# A nanobody against a SUKH-3 immunity protein

The target was the SUKH-3 immunity protein of a toxin-antitoxin system from Actinomycetes.

Target sequence: MEEQRRRDEQEWADNPRLNAWTAAQAAVFETRSPFDGGGWDFGVRSLDRLEDLLRRRFASYEDILAAHDSEFVGVAAWYLGEVHVRLHGAQWQCGPDPDPRGPGNHEPYVIVPFDRAGEFPPADDDPDEDGRPLTVPLHELDALFLRGPGCHLRDTLDRYRPGER

Starting nanobody, numbered sequentially along the chain: EVQLVESGGGQVETGGSLRLSCQASGSLSSFNDMAWFRQRPGKEREFVATILMIFGRTTYGSSVKGRFTISRDNAKSTVYLQMNSLKPEDTAVYYCYARLSRTHSWGQGTQVTVSS

The two are predicted to dock like this:
Amino acid sequence: MEEQRRRDEQEWADNPRLNAWTAAQAAVFETRSPFDGGGWDFGVRSLDRLEDLLRRRFASYEDILAAHDSEFVGVAAWYLGEVHVRLHGAQWQCGPDPDPRGPGNHEPYVIVPFDRAGEFPPADDDPDEDGRPLTVPLHELDALFLRGPGCHLRDTLDRYRPGER
Amino acid sequence: EVQLVESGGGQVETGGSLRLSCQASGSLSSFNDMAWFRQRPGKEREFVATILMIFGRTTYGSSVKGRFTISRDNAKSTVYLQMNSLKPEDTAVYYCYARLSRTHSWGQGTQVTVSS
Repeated sequence: MEEQRRRDEQEWADNPRLNAWTAAQAAVFETRSPFDGGGWDFGVRSLDRLEDLLRRRFASYEDILAAHDSEFVGVAAWYLGEVHVRLHGAQWQCGPDPDPRGPGNHEPYVIVPFDRAGEFPPADDDPDEDGRPLTVPLHELDALFLRGPGCHLRDTLDRYRPGER
Repeated sequence: EVQLVESGGGQVETGGSLRLSCQASGSLSSFNDMAWFRQRPGKEREFVATILMIFGRTTYGSSVKGRFTISRDNAKSTVYLQMNSLKPEDTAVYYCYARLSRTHSWGQGTQVTVSS
């Protein structure tokens, strides 16, 4: 619990890498959105629209993986995370210093703030683990292609429902 | 280029247990997540379980939830799949999978056969 508290309060919730990334995605979305059409309102149904857009844009996991650095995928991941932030009060975090040999295994993610941790007790065999809902938006975009057509972005919002963790 | 080597497959009777292992050639901390997929005879590959490396969060396919457990041992660079209460429909080739930011890696697979 103390390590998660440190992440929320210090370097994982507020660092140059995270702040630059979120600001860049928001700016692209606001000034020249790569999404088709207007009316992107960060609502639950807008995740169905985003899912359809992704499935039209990419045919396979290999296709979206090759596009991970693209403007479109970056804004899509940010948009999904912002839906969690705006609807459920999650906050962005990431590791402040990615391993230069690794893939940056601390992708930006959204997690319920620590002061609400009591709402989400550990669910599994490890009572010391942080039970707070956590979503890695880039991983959820990839899952559409790794897990098949039954995988839906809106289902990530079920994590905030009682008994839906 | 990361190498993944599965082991622990074999034949077991219905109701039995097996533990699969997947040893990675590098530190587990360098991955975003690791997962198990399986391919049953005549079917497409399907998701079994995943573990997010930084937080140990796990997710399971609906057909295995409650029976299978994914876990890791960072010191051995190994991810496990504990399979309990096995059924004939769990018969498949099981593949280890690791995701990195720009690439991924698959193991060669290990056969699990559950007899009646």

All structures and binding effects described here were computed, and none was measured.

## The three binding loops

For the binder carrying N32I in CDR1 and R99M in CDR3, predicted association was disfavored relative to the template, meaning the best design so far, initially the starting nanobody. Both original residues had packed against target H139, and R99 had formed a salt bridge with target D142. I32 lay against target E107 instead, while M99 touched D142 without a charge to pair with it. Binder D33 gained a hydrogen bond to H139, apparently too little compensation.

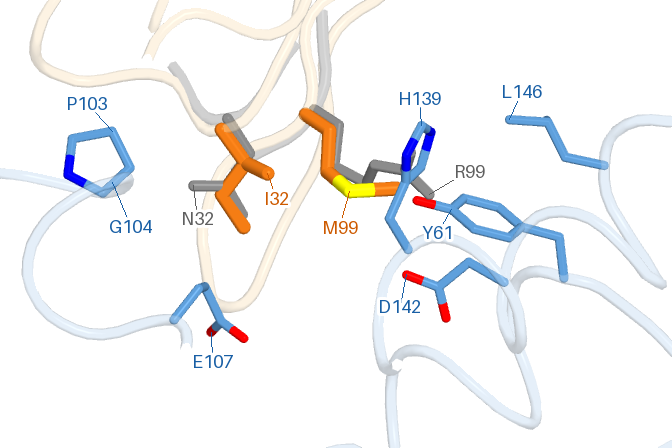
N32I and R99M near target E107, H139 and D142, with old side chains gray, new ones orange and target residues blue. In every panel, a dashed line is a polar contact in that particular model; the text follows the consensus of the predictions, so the two can differ.

T50F with R57K, both in CDR2, was a large predicted loss for binding. T50 had only grazed target R147, whereas R57 had hydrogen-bonded to the backbone of target D130 and R132. The variant could not be docked reliably. Lysine offers fewer hydrogen-bond donors than arginine and phenylalanine needs more room than threonine, so either could have been responsible.

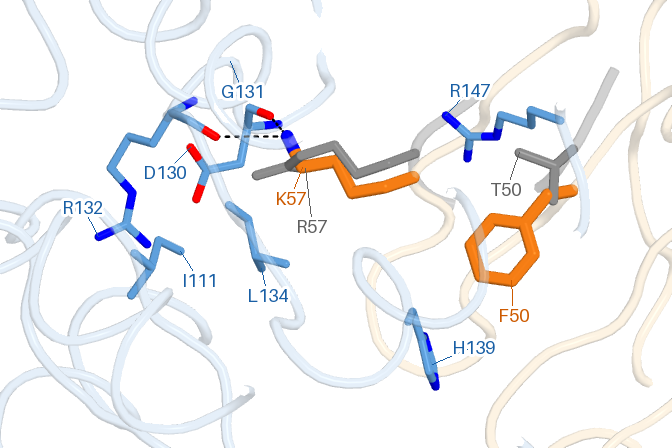
T50F and R57K with target D130, R132 and R147.

The L52T and F55M variant, also altered in CDR2, seemed in the model to bind about as strongly as the template, which was retained. T52 lost the leucine's contact with target V136. M55 kept the phenylalanine's contact with target L134 and exchanged target Y109 for I111 and D130. With binder I54 also reaching L134, gains and losses may have balanced.

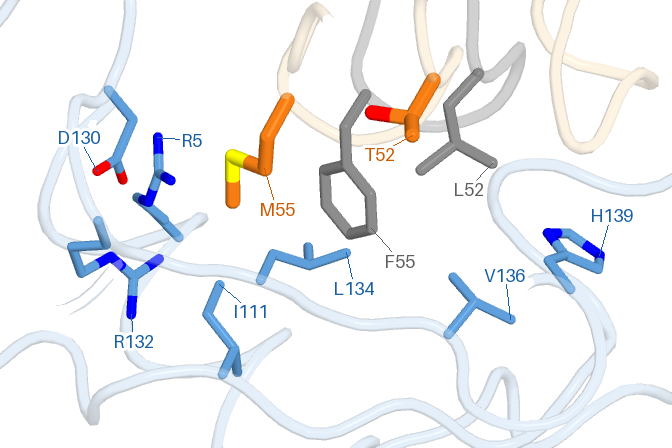
L52T and F55M with target I111, D130, L134 and V136.

Predicted affinity improved after F55G in CDR2 and S101N in CDR3, and this variant became the template. The binder shifted, and G55 gave up the ring's packing to sit loosely beside target E129 and D130. S101 had hardly reached the target, but N101 packed against target H106 and hydrogen-bonded to the backbone of target G102 and H106, while its own backbone bonded to target H139. This network plausibly outweighed the lost packing, though neither replacement was tested alone.

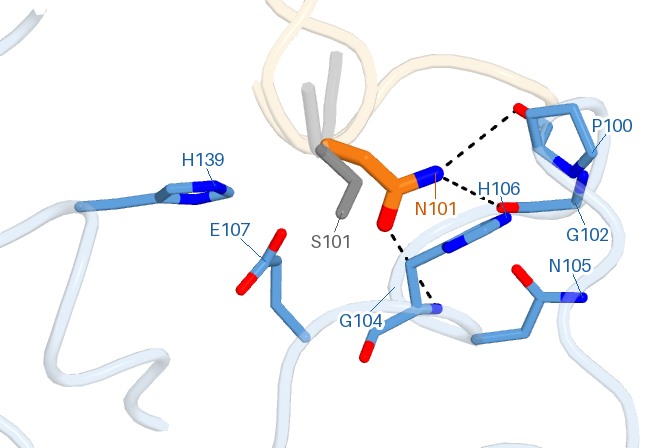
S101N with target G102, H106 and H139, the old binder laid onto the new pose.

## The CDR2 turn and the middle of CDR3

With R57P in CDR2 and L100G in CDR3, computed association was strongly disfavored, and no dependable pose emerged. In the template, R57 lay against target R159 despite their like charges, and L100 brushed the target loop around P103. Proline restricts a backbone and glycine loosens it, so altered loop shapes may have outweighed any relief from repulsion.

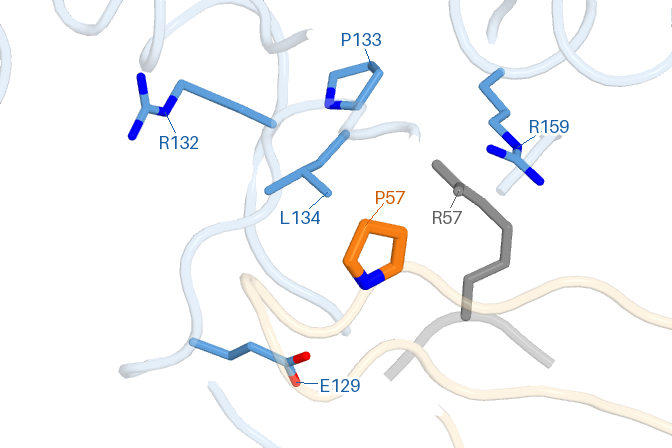
R57P with target R132, L134 and R159.

S30N in CDR1 with L100D in CDR3 was a large loss for modelled binding. S30 and L100 had both lightly touched target P103. N30 made no lasting contact and D100 only skimmed target H139, while binder H104 and W106 lost their packing on target L65 and L146, respectively. A carboxylate may have suited the proline-rich loop less well than leucine did.

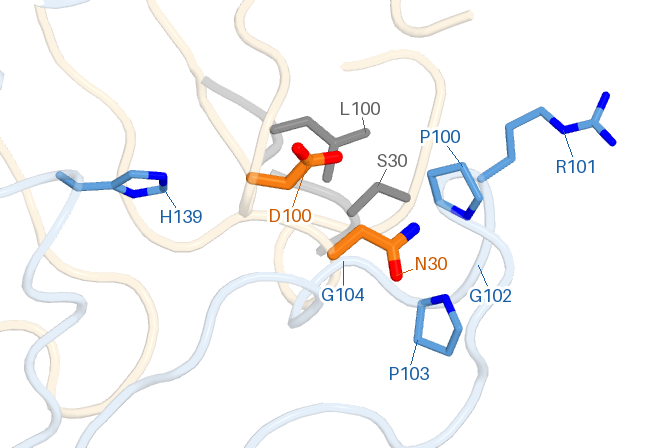
S30N and L100D with target P100, P103 and H139.

The variant with R57G in CDR2 and N101G in CDR3 was predicted to bind far less strongly than the template and had no credible pose. It lacked both the arginine that had rested on target R159 and the amide that had bonded to the backbone of target G102 and H106. The added glycines probably also made both loops more flexible.

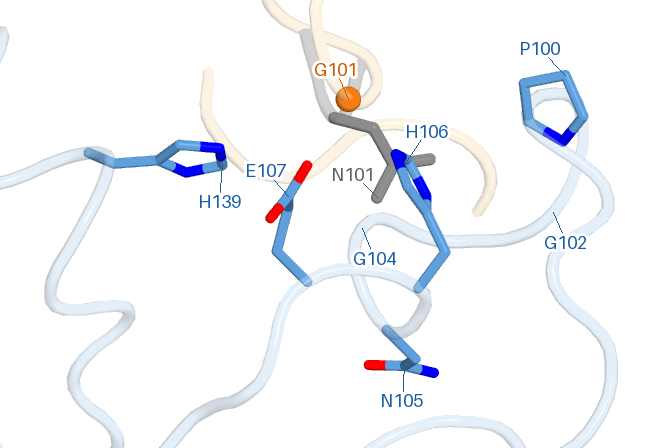
N101G with target G102, H106 and H139.

Expected affinity fell sharply after G55D alone. Like the glycine, the CDR2 aspartate made only glancing contact with target E129 and D130, but it brought a negative charge to these acidic residues. Repulsion was a likely cause, since uncharged phenylalanine and methionine had been accommodated here in the earlier pose.

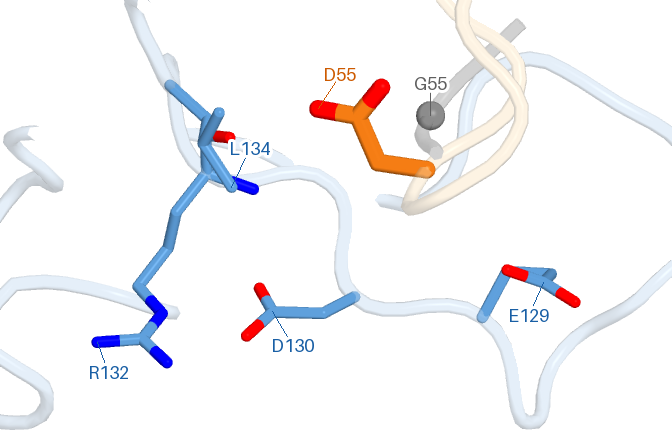
G55D with target E129, D130, R132 and L134.

For the binder carrying Y97N and N101T in CDR3, predicted association was heavily disfavored. Y97 had hydrogen-bonded to target Y61 and packed against target L146, whereas the shorter N97 held neither. T101 failed to reproduce the asparagine's hydrogen bonds, and the binder shifted. Both positions seemed to depend on reach and geometry as well as polarity.

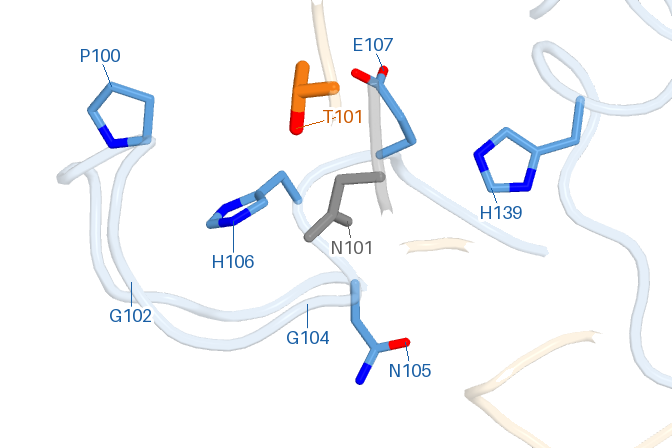
N101T with target G102, H106, E107 and H139.

I54M with G55I in CDR2 was a major computed loss for binding, leaving the pose uncertain. I54 had packed against target L134, and G55 had lain beside target E129 and D130. A branched side chain may have strained a turn that had settled around glycine, although the methionine could also have contributed.

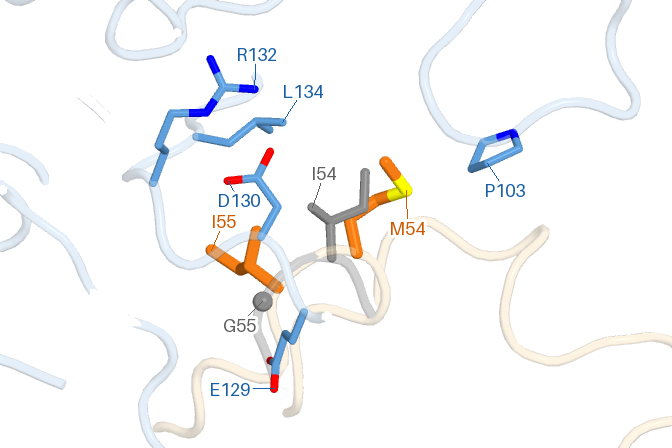
I54M and G55I with target E129, D130 and L134, the variant laid onto the earlier design's pose.

## The polar side chains of CDR3

The R99L and H104L variant appeared in the prediction to bind much less strongly than the template, with no reliable placement. R99 had paired with target D142 and packed on target H139, while H104 had hydrogen-bonded to target Y61 and touched target L65. Leucine could supply neither polar interaction. As with R99M, losing the salt bridge accompanied a decline, but again alongside a second replacement.

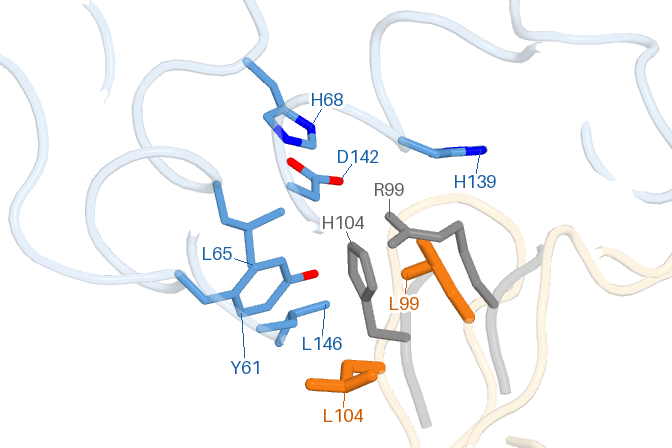
R99L and H104L with target Y61, L65, H139 and D142.

Modelled affinity was greatly reduced after R102T. The arginine had formed salt bridges with target D69 and E107, which a short, neutral threonine could not replace, and no convincing complex was found. This single replacement isolated the importance of R102, most likely as a long cation spanning the two acids.

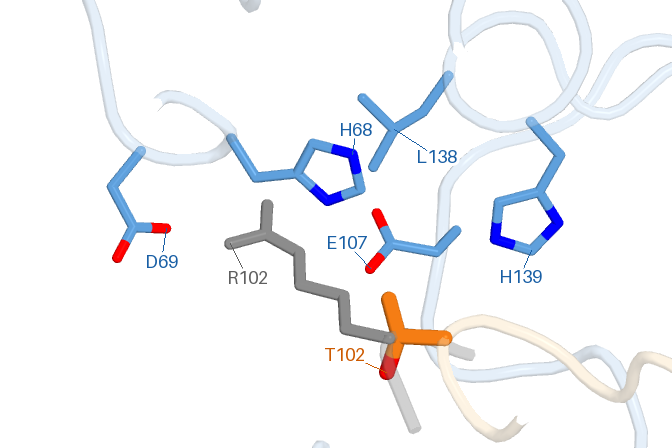
R102T with target H68, D69 and E107.

With G56V in CDR2 and R102H in CDR3, predicted association was strongly disfavored, and the binder found no well-defined position. The G56 backbone had hydrogen-bonded to target E129, an arrangement valine might have distorted. Histidine, shorter than arginine and mostly uncharged, was probably another poor partner for target D69 and E107.

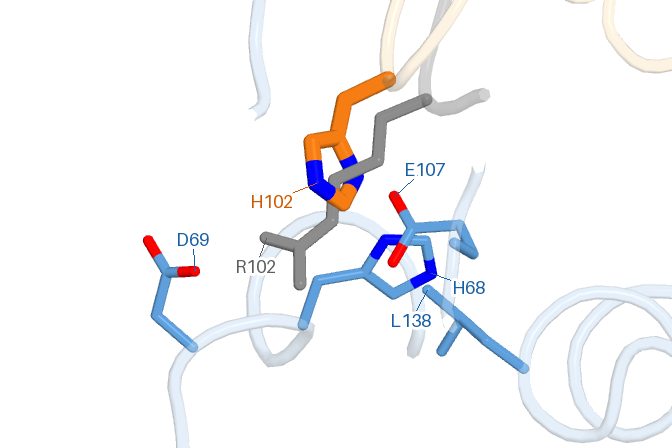
R102H with target H68, D69 and E107.

## The contacts of CDR1 and CDR2

N32E in CDR1 was a predicted loss for binding. The glutamate kept the asparagine's packing on target H139 and even added a hydrogen bond to it. However, binder N101 lost its bonds to target H106 and H139, and binder W106 left target L146. The new bond apparently cost more in neighboring contacts than it supplied.

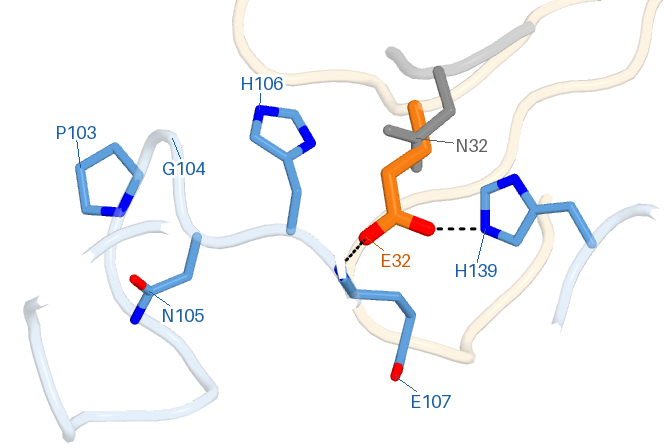
N32E with target H106, E107 and H139.

The CDR2 variant with L52W and G55P was computed to bind far less strongly than the template and yielded no trustworthy pose. L52 had just reached target L134, and G55 had skirted target E129 and D130. Such light contacts did not explain the loss, though tryptophan's bulk or proline's rigidity might have reshaped the loop.

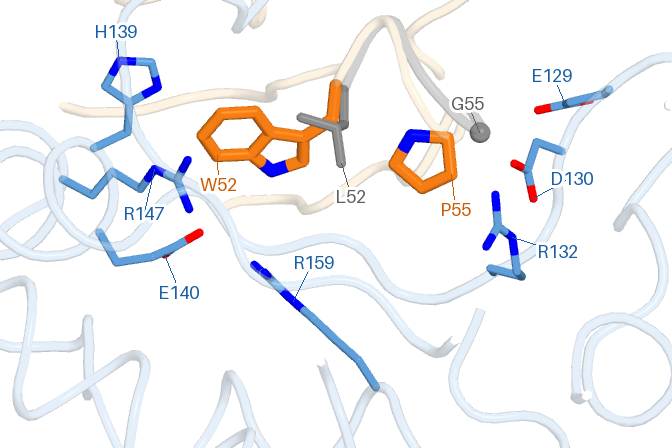
L52W and G55P with target E129, D130 and R132, the variant laid onto the earlier design's pose.

Predicted affinity rose after F31L and D33F in CDR1, and both were carried into the new template. Neither original residue had held a steady target contact, nor did L31, but F33 packed against target H139 and L146. The pose shifted, bringing binder L52 back to target V136 and binder I54 onto target N105 and Y109, while N101 lost its bond to target H106. The new aromatic packing was the likelier source of the gain, although it was not isolated.

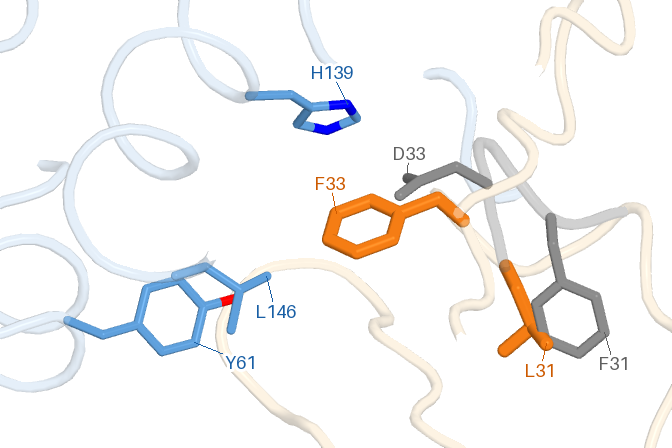
F31L and D33F with target Y61, H139 and L146.

For the binder carrying I54L in CDR2, modelled association was strongly disfavored. Leucine kept the isoleucine's contacts with target Y109 and L134 but lost target N105. That small difference hardly explained so large a drop. Since the two residues are isomers, the site may have depended on where the side chain branched.

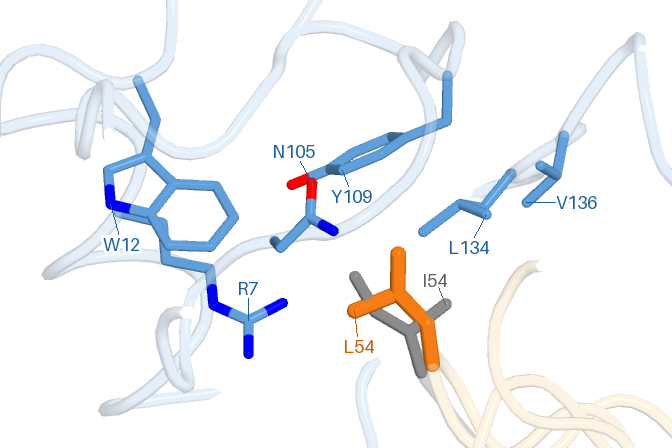
I54L with target N105, Y109 and L134.

## CDR3 beside the target's helix

H104Y in CDR3 was a predicted gain for binding and was kept. In this template, the histidine had packed only against target Y61. Tyrosine preserved that contact, reached target L65 and hydrogen-bonded to target E62, suggesting that a longer ring with a polar tip suited this helix. Elsewhere, binder K65 gained a salt bridge with target E164, and binder R57 moved away from target R159 and R165.

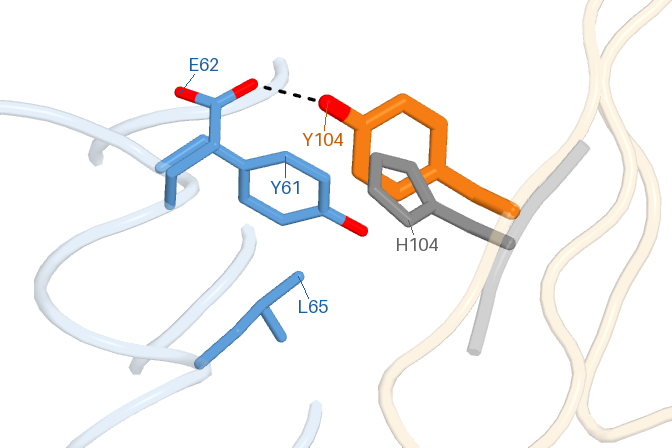
H104Y with target Y61, E62 and L65.

## The interface as a whole

The H104Y variant was the best design overall, combining F31L, D33F, F55G, S101N and H104Y. It had a confidently modelled interface and was predicted to bind far better than the starting nanobody.

Final sequence: EVQLVESGGGQVETGGSLRLSCQASGSLSSLNFMAWFRQRPGKEREFVATILMIGGRTTYGSSVKGRFTISRDNAKSTVYLQMNSLKPEDTAVYYCYARLNRTYSWGQGTQVTVSS

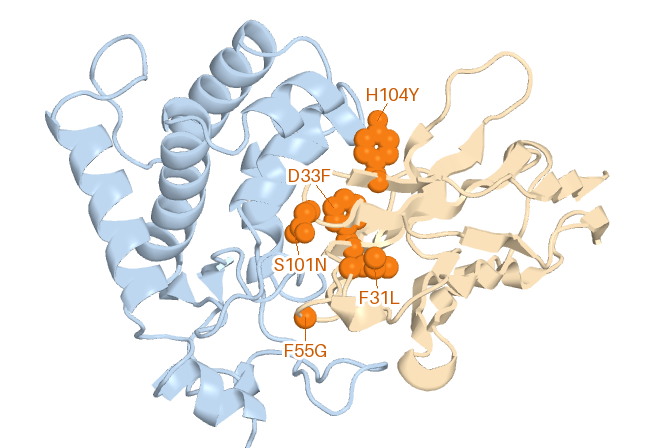
The final complex, with the target pale blue, the binder pale orange and side chains that differ from the start as orange spheres.

The predictions favored aromatic side chains against the target's helices. Binder F33, F37 and Y97 covered target L146, and binder F47 lay against target R147. Tyrosines suited binder positions 97 and 104, where packing could be combined with hydrogen bonds to target Y61 and E62, respectively.

They also favored long, positive side chains facing the target's acids: binder R102 at target D69, R99 at target D142, and R57 at target E129 and D130. Of these, only R102 was tested alone. Framework K65 and R72 added salt bridges to target E164 and D126.

Near the target's loops, the models preferred isoleucine at binder position 54, against target W12, N105 and Y109, and asparagine at 32, beside target H139. Binder G55 and N101 were favored as a pair, although N101's hydrogen bonds did not persist in the final model. The predictions argued against acids at binder positions 32 and 55, shortening the interface arginines, and assuming that a replacement as similar as leucine for isoleucine would be harmless.